Side chains at the interface of a minibinder and a Thermobacillus McjB domain protein

The surface that this binder covers is a mixed patch of helices, strands and loops, with both charged and hydrophobic side chains. It belongs to the microcin J25-processing protein McjB C-terminal domain-containing protein from Thermobacillus.

The target sequence is: MPGLSRASARASRAVRLLLDRPDTAALLAEAWLSLAWSRLLLLFPFRRIAPMIGIPRSETEWREHPRELAQQIDRIADAVRIASRIAWWECKCLVRALAVIRMLKRRGIEYTLYLGTGRDEAGRLAAHAWLRSGSRFITGAEERNRFTVVGMYAAFGRSLDGS

The starting design, a minibinder of 84 residues, is: MSREEAERELIEAFQAALDNEEAAILLQLEVEELAERDPGKLREVARLIRSNPELRRLYREFLRKYGGQRKFRSFFRIMEEAFR

Folding the sequences together gives this model.
Amino acid sequence: MPGLSRASARASRAVRLLLDRPDTAALLAEAWLSLAWSRLLLLFPFRRIAPMIGIPRSETEWREHPRELAQQIDRIADAVRIASRIAWWECKCLVRALAVIRMLKRRGIEYTLYLGTGRDEAGRLAAHAWLRSGSRFITGAEERNRFTVVGMYAAFGRSLDGS
Amino acid sequence: MSREEAERELIEAFQAALDNEEAAILLQLEVEELAERDPGKLREVARLIRSNPELRRLYREFLRKYGGQRKFRSFFRIMEEAFR
């Protein structure tokens, strides 16, 4: 009889993460809600939601972010990735990208969303969405070589006195 | 671009859109841009779809799969006008 339960071990790890890092738990909850928001948003025509994403045919500058900001962005991306595994709805690349975008936008963090087409190993046309902030790609960076950019949407963040 | 090459590209685009919602969104975005920037080319695309049996089949399948969805309403409105 196995003495270890994967469900029990997973639950124990989740509780430990909440207890050890309360801001991590809040981040996971935000990510889960952002995935839900993104799924609902995609019930509408993309052209209608695109202004909420960013300025079309625009690209943010390629700048290296301070280490703390880069780490914050990575934690957001990880939170969305983790939350997408426990979501009840499909969380494909666009749903996840929009969830990350919501969290970045709420923090005034700049980003560029890319939409691209390319070919899979069978030679069939495929589509992909990926996200960049500064000099860091947040999702799909290794796959971007297979895709040609056909659309870009940029949000420049809050440029109050932070510039 | 030759007619055969254009037909091949359209076939591939519809096949991708039928397999993947993200590809369908991209196809709609391209059609929306054509309608704004080059409506003559959009009408040419519409003629290619009507004249090619495989494209007609793929378009009907696309309509069956997505035609009831609000997010793709713009695509079908544009194409119906172009088919006139």

All structures and effects on binding described here come from computation, not from laboratory measurement. Each design makes one substitution in the running best and is compared with it. At the outset, the running best is the starting design.

What does Glu22His do in the binder's second helix? Computed binding goes down. The substitution trades a negatively charged side chain for a mostly neutral ring, but neither version settles into a reliable position on the target, so no contacts can explain the drop. Glu22 stays.

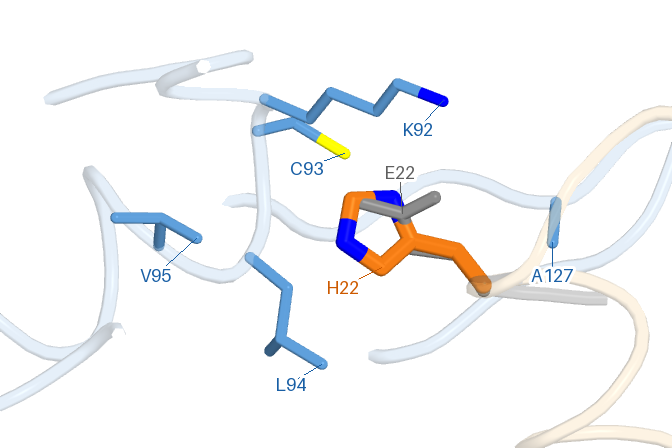
Glu22His is shown with the old side chain in gray, the new one in orange, and target residues Lys92, Cys93, Leu94, Val95 and Ala127 in blue. The close-ups each come from a single predicted structure, whose polar contacts are dashed; the text follows the consensus of the predictions, so the two can differ.

How does the binder fare with Lys71Val, in one of its loops? This substitution is predicted to diminish binding. A long, positively charged side chain gives way to a short, branched hydrophobic one. The binder's placement is uncertain before and after, which leaves the cause open, and the starting design remains the running best.

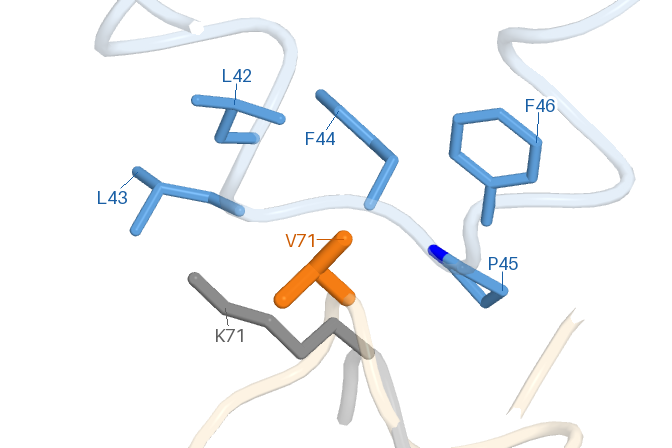
Lys71Val is shown with target residues Leu42, Leu43, Phe44, Pro45 and Phe46.

What happens when Glu12Phe puts an aromatic ring on the binder's first helix? Computed binding falls. Phenylalanine offers hydrophobic surface at the cost of a negative charge, but with no trustworthy model of either complex, the loss cannot be traced to a contact. The binder keeps Glu12.

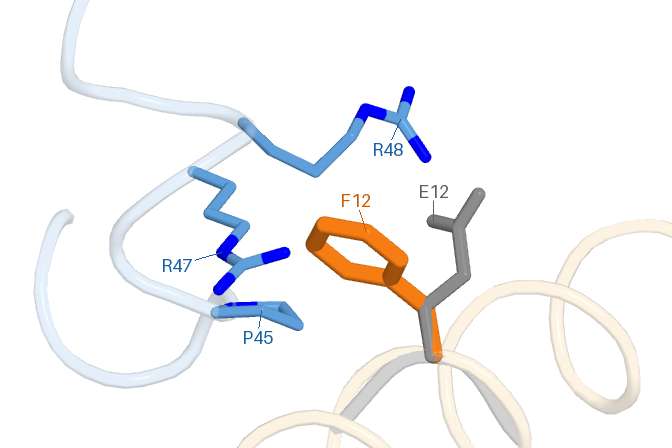
Glu12Phe is shown with target residues Pro45, Arg47 and Arg48, with the old binder laid onto the new pose.

What is the effect of Ile25Tyr, in the binder's second helix? It is predicted to diminish binding. Tyrosine is larger and flatter than isoleucine and ends in a polar hydroxyl. Neither design docks convincingly enough to show which of these differences matters, and the substitution is dropped.

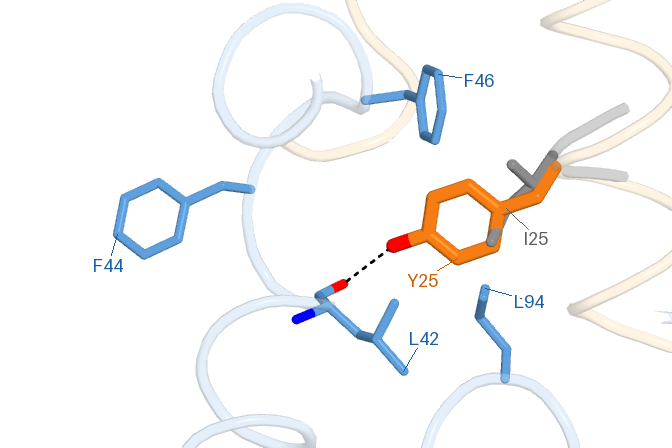
Ile25Tyr appears alongside target residues Leu42, Phe44, Phe46 and Leu94.

Does it matter if Lys71Glu reverses a charge in the binder's loop? Computed binding stays about the same. The binder lacks a well-defined position with either charge, so this result says little about what the site would prefer in a formed interface. The starting design is still the running best.

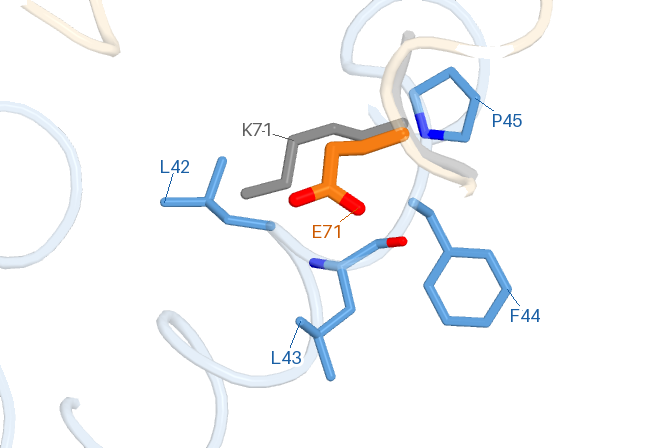
Lys71Glu is drawn with target residues Leu42, Leu43, Phe44 and Pro45.

What comes of Asp19Arg, a charge reversal in the binder's first helix? Computed binding goes up sharply. With aspartate the binder has no dependable placement, whereas with arginine it takes up a defined one. Binder Arg19 lies against target Arg124 and forms a hydrogen bond to the backbone of target Leu125, both in a strand.

Bringing positive charges together would normally carry a cost. Arginines can, however, stack their flat ends and long stems against each other, and the likely reading is that this packing and the backbone hydrogen bond outweigh the repulsion. This design becomes the running best.

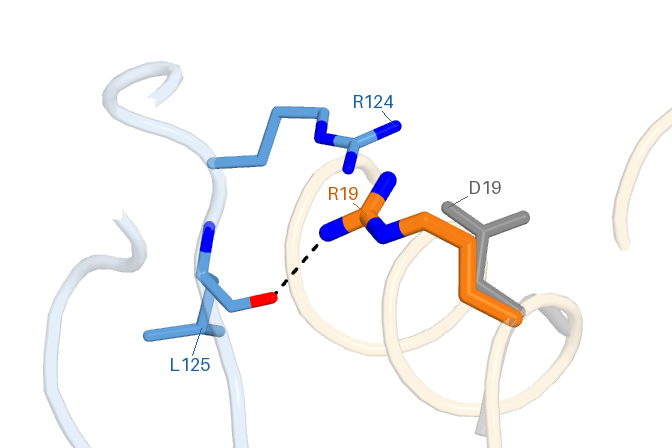
Asp19Arg is shown with target residues Arg124 and Leu125.

What if Arg19Gln places a neutral, polar side chain at that same binder position? The substitution is predicted to diminish binding greatly. It removes the like charge beside target Arg124, but the defined arrangement, with its packing there and its hydrogen bond to target Leu125, is no longer reliably modelled. Glutamine can donate hydrogen bonds too, so its result, together with that of aspartate, suggests that the site needs arginine's reach or its flat guanidinium group. Arg19 is retained.

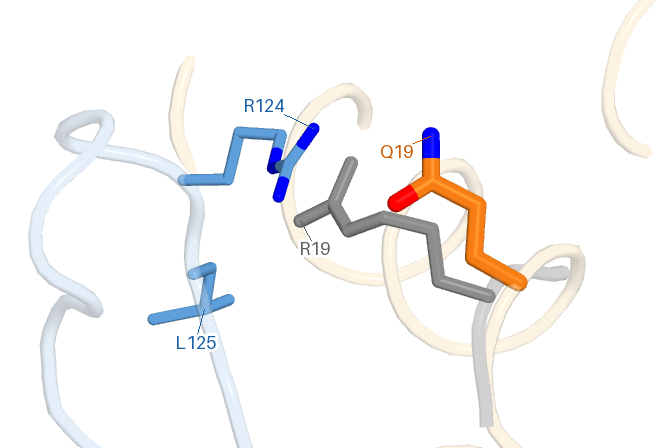
Arg19Gln is shown with target residues Arg124 and Leu125.

How does Glu22Ser, in the binder's second helix, compare with the running best? Computed binding goes down. Glutamate rests against target Cys93 and Leu94, while the shorter serine only grazes those residues and target Ala127. Serine probably leaves too much of this space unfilled, and it is not carried forward.

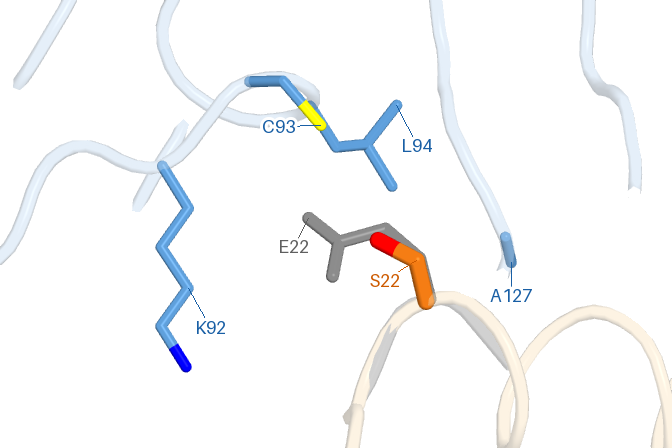
Glu22Ser is drawn with target residues Lys92, Cys93, Leu94 and Ala127.

What does Leu29Tyr do farther along the same binder helix? It is predicted to diminish binding. Leucine sits against target Phe46, and tyrosine keeps that contact while also reaching target Tyr153. The contacts alone do not explain the loss, though the rigid ring or its hydroxyl may be awkward to accommodate. Touching more of the target does not guarantee a better fit, and Leu29 stays.

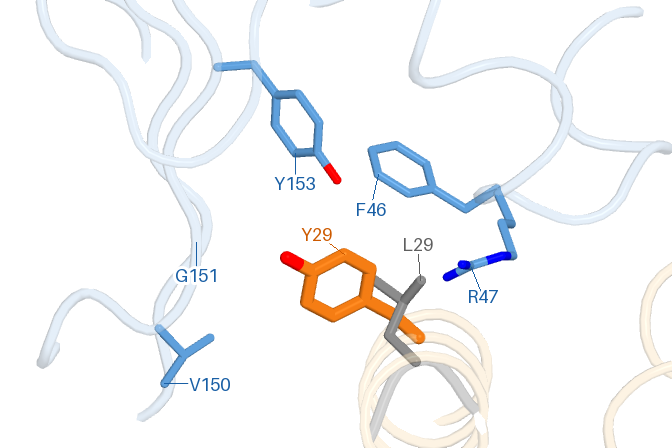
Leu29Tyr appears with target residues Phe46, Arg47, Val150, Gly151 and Tyr153.

What follows from Asn20Asp, in the loop between the binder's first and second helices? This substitution is predicted to boost binding. Asparagine makes only a glancing contact with target Ala127, whereas aspartate forms a salt bridge with target Lys92. The two side chains are nearly the same size, so the new charge pairing is the likely source of the gain. Asp20 joins Arg19 in the running best.

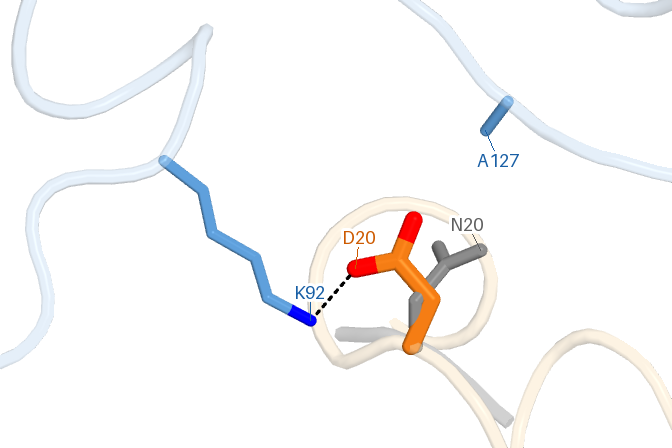
Asn20Asp is shown with target residues Lys92 and Ala127.

How does the binder respond when Ile25Leu exchanges one isomer for another in its second helix? Computed binding goes down steeply. Isoleucine packs against target Phe46, but with leucine the binder can no longer be placed with confidence. The side chains differ only in where they branch, which suggests that shape matters here beyond hydrophobicity, although there is no reliable structure to confirm it. Ile25 is kept.

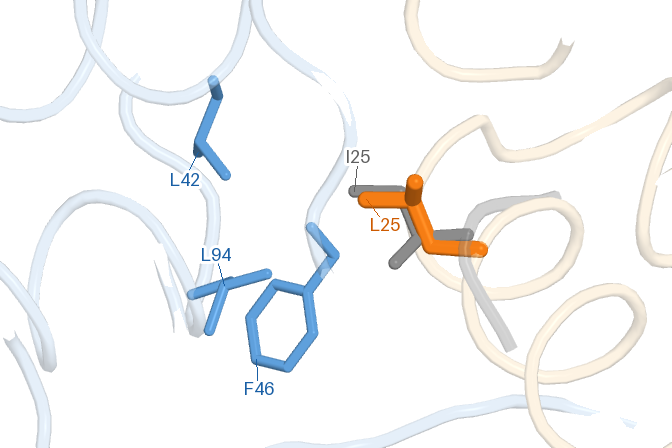
Ile25Leu is drawn with target residues Leu42, Phe46 and Leu94.

What happens when Glu22Leu replaces a charge with a hydrophobic side chain in the binder's second helix? It is predicted to boost binding greatly. In the running best, which now carries Asp20, Glu22 hydrogen-bonds to the backbone of target Cys93 and Leu94 and leans on Leu94. Leucine instead nestles against target Ala127, His128 and Ala129 in a strand, while binder Leu26 loses its contact with Ala127.

The small alanine side chains plausibly leave a shallow nonpolar surface that leucine covers well. That appears to be worth more than glutamate's hydrogen bonds, which come at the price of drawing a charged group out of water. The running best now carries Arg19, Asp20 and Leu22.

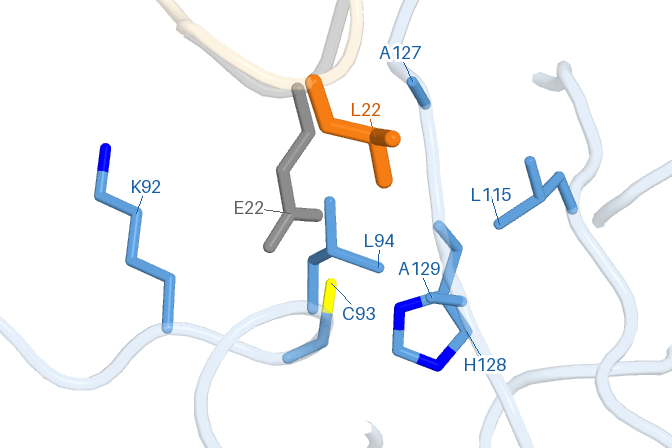
Glu22Leu is shown with target residues Lys92, Cys93, Leu94, Leu115, Ala127, His128 and Ala129.

What is the effect of Leu22Ser at that same binder position? Computed binding drops by a large margin. The packing against target Ala127, His128 and Ala129 gives way to faint contact with target Cys93, Leu94 and Ala127. Elsewhere, binder Glu32 gains packing against target Arg47, and binder Arg70 comes near the like-charged target Arg48. Serine trails both glutamate and leucine, which points to a need for enough bulk to fill the site, preferably nonpolar bulk. Leu22 remains.

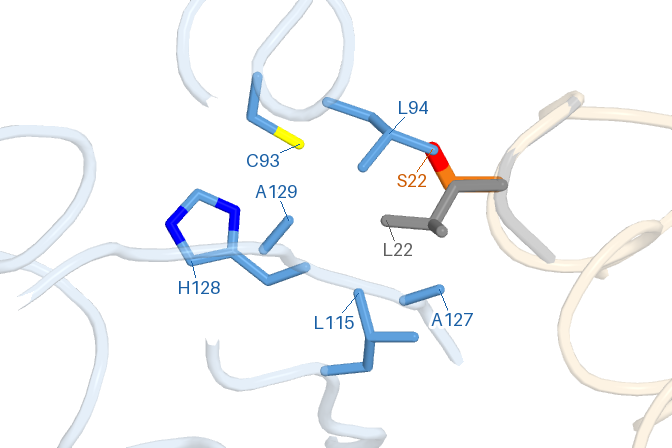
Leu22Ser appears with target residues Cys93, Leu94, Leu115, Ala127, His128 and Ala129.

What does Ala16Ser do by adding a hydroxyl to the binder's first helix? Predicted binding is essentially unchanged. Both side chains lie against target Leu125, and serine adds a hydrogen bond to its backbone. Binder Glu32 also gains packing against target Arg47. The new hydrogen bond may only repay the cost of taking the hydroxyl away from water, and the running best keeps Ala16.

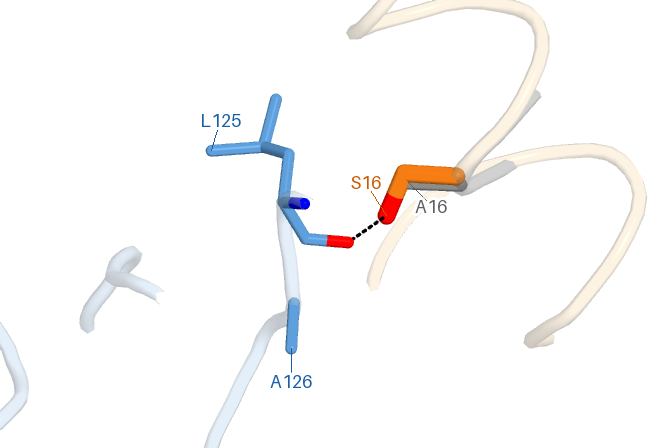
Ala16Ser is drawn with target residues Leu125 and Ala126.

How does Ile25Trp fare in the binder's second helix? It is predicted to diminish binding severely. Tryptophan keeps isoleucine's contact with target Phe46 and extends to target Ile49 and Leu94, but the salt bridge between binder Glu36 and target Arg47 is lost. The large ring may nudge the helix out of place. Size cannot be the whole story, since leucine does poorly here as well as tyrosine, so the common factor seems to be the loss of isoleucine's particular shape. The substitution is set aside.

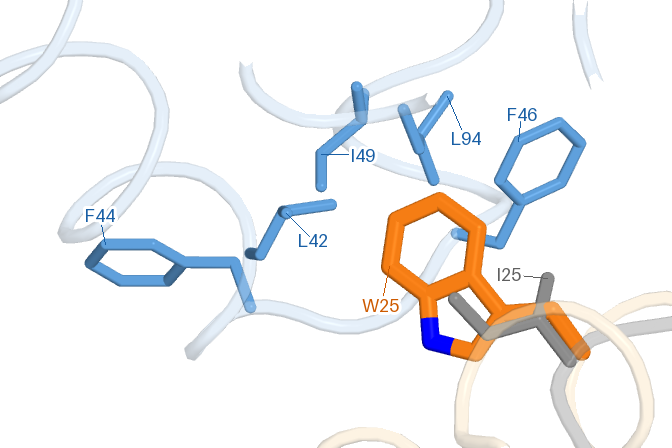
Ile25Trp is shown with target residues Leu42, Phe44, Phe46, Ile49 and Leu94.

The best design overall is Asp19Arg/Asn20Asp/Glu22Leu, whose computed binding is far above that of the starting design and whose interface is modelled with confidence. Its sequence is: MSREEAERELIEAFQAALRDELAAILLQLEVEELAERDPGKLREVARLIRSNPELRRLYREFLRKYGGQRKFRSFFRIMEEAFR

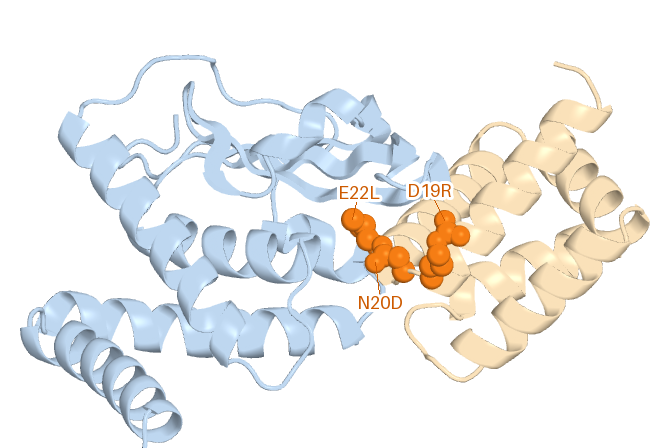
The whole final complex is shown with the target in pale blue, the binder in pale orange, and the side chains of Asp19Arg/Asn20Asp/Glu22Leu as orange spheres.

Against this target, the predictions favor a binder whose second helix presents a face of medium-sized aliphatic side chains. Binder Leu22 covers the target strand from Ala127 to Ala129, binder Ile25 and Leu29 meet target Phe46, and binder Leu26 lies against target Leu115 and Val150. On the first helix they favor arginine at position 19, reaching target Arg124 and the backbone of Leu125, while alanine and serine serve about equally at position 16.

Around this core, acidic binder residues pair with the target's basic ones: Asp20 with Lys92, Glu12 with Arg119, Glu21 with Arg39, and Glu32 and Glu36 with Arg47. Of these, Asp20 has the most direct support from a substitution. Binder Lys71 also lies along target Leu43, Phe44 and Pro45 and hydrogen-bonds to the backbone of target Leu42, despite the nearby positive charge of target Arg39.

The predictions disfavor aspartate or glutamine at binder position 19, serine or glutamate in place of Leu22, the aromatic replacements tried at 25 and 29, and even the seemingly mild change from isoleucine to leucine at 25. At these positions, the fit of a side chain appears to count for more than how many target residues it touches.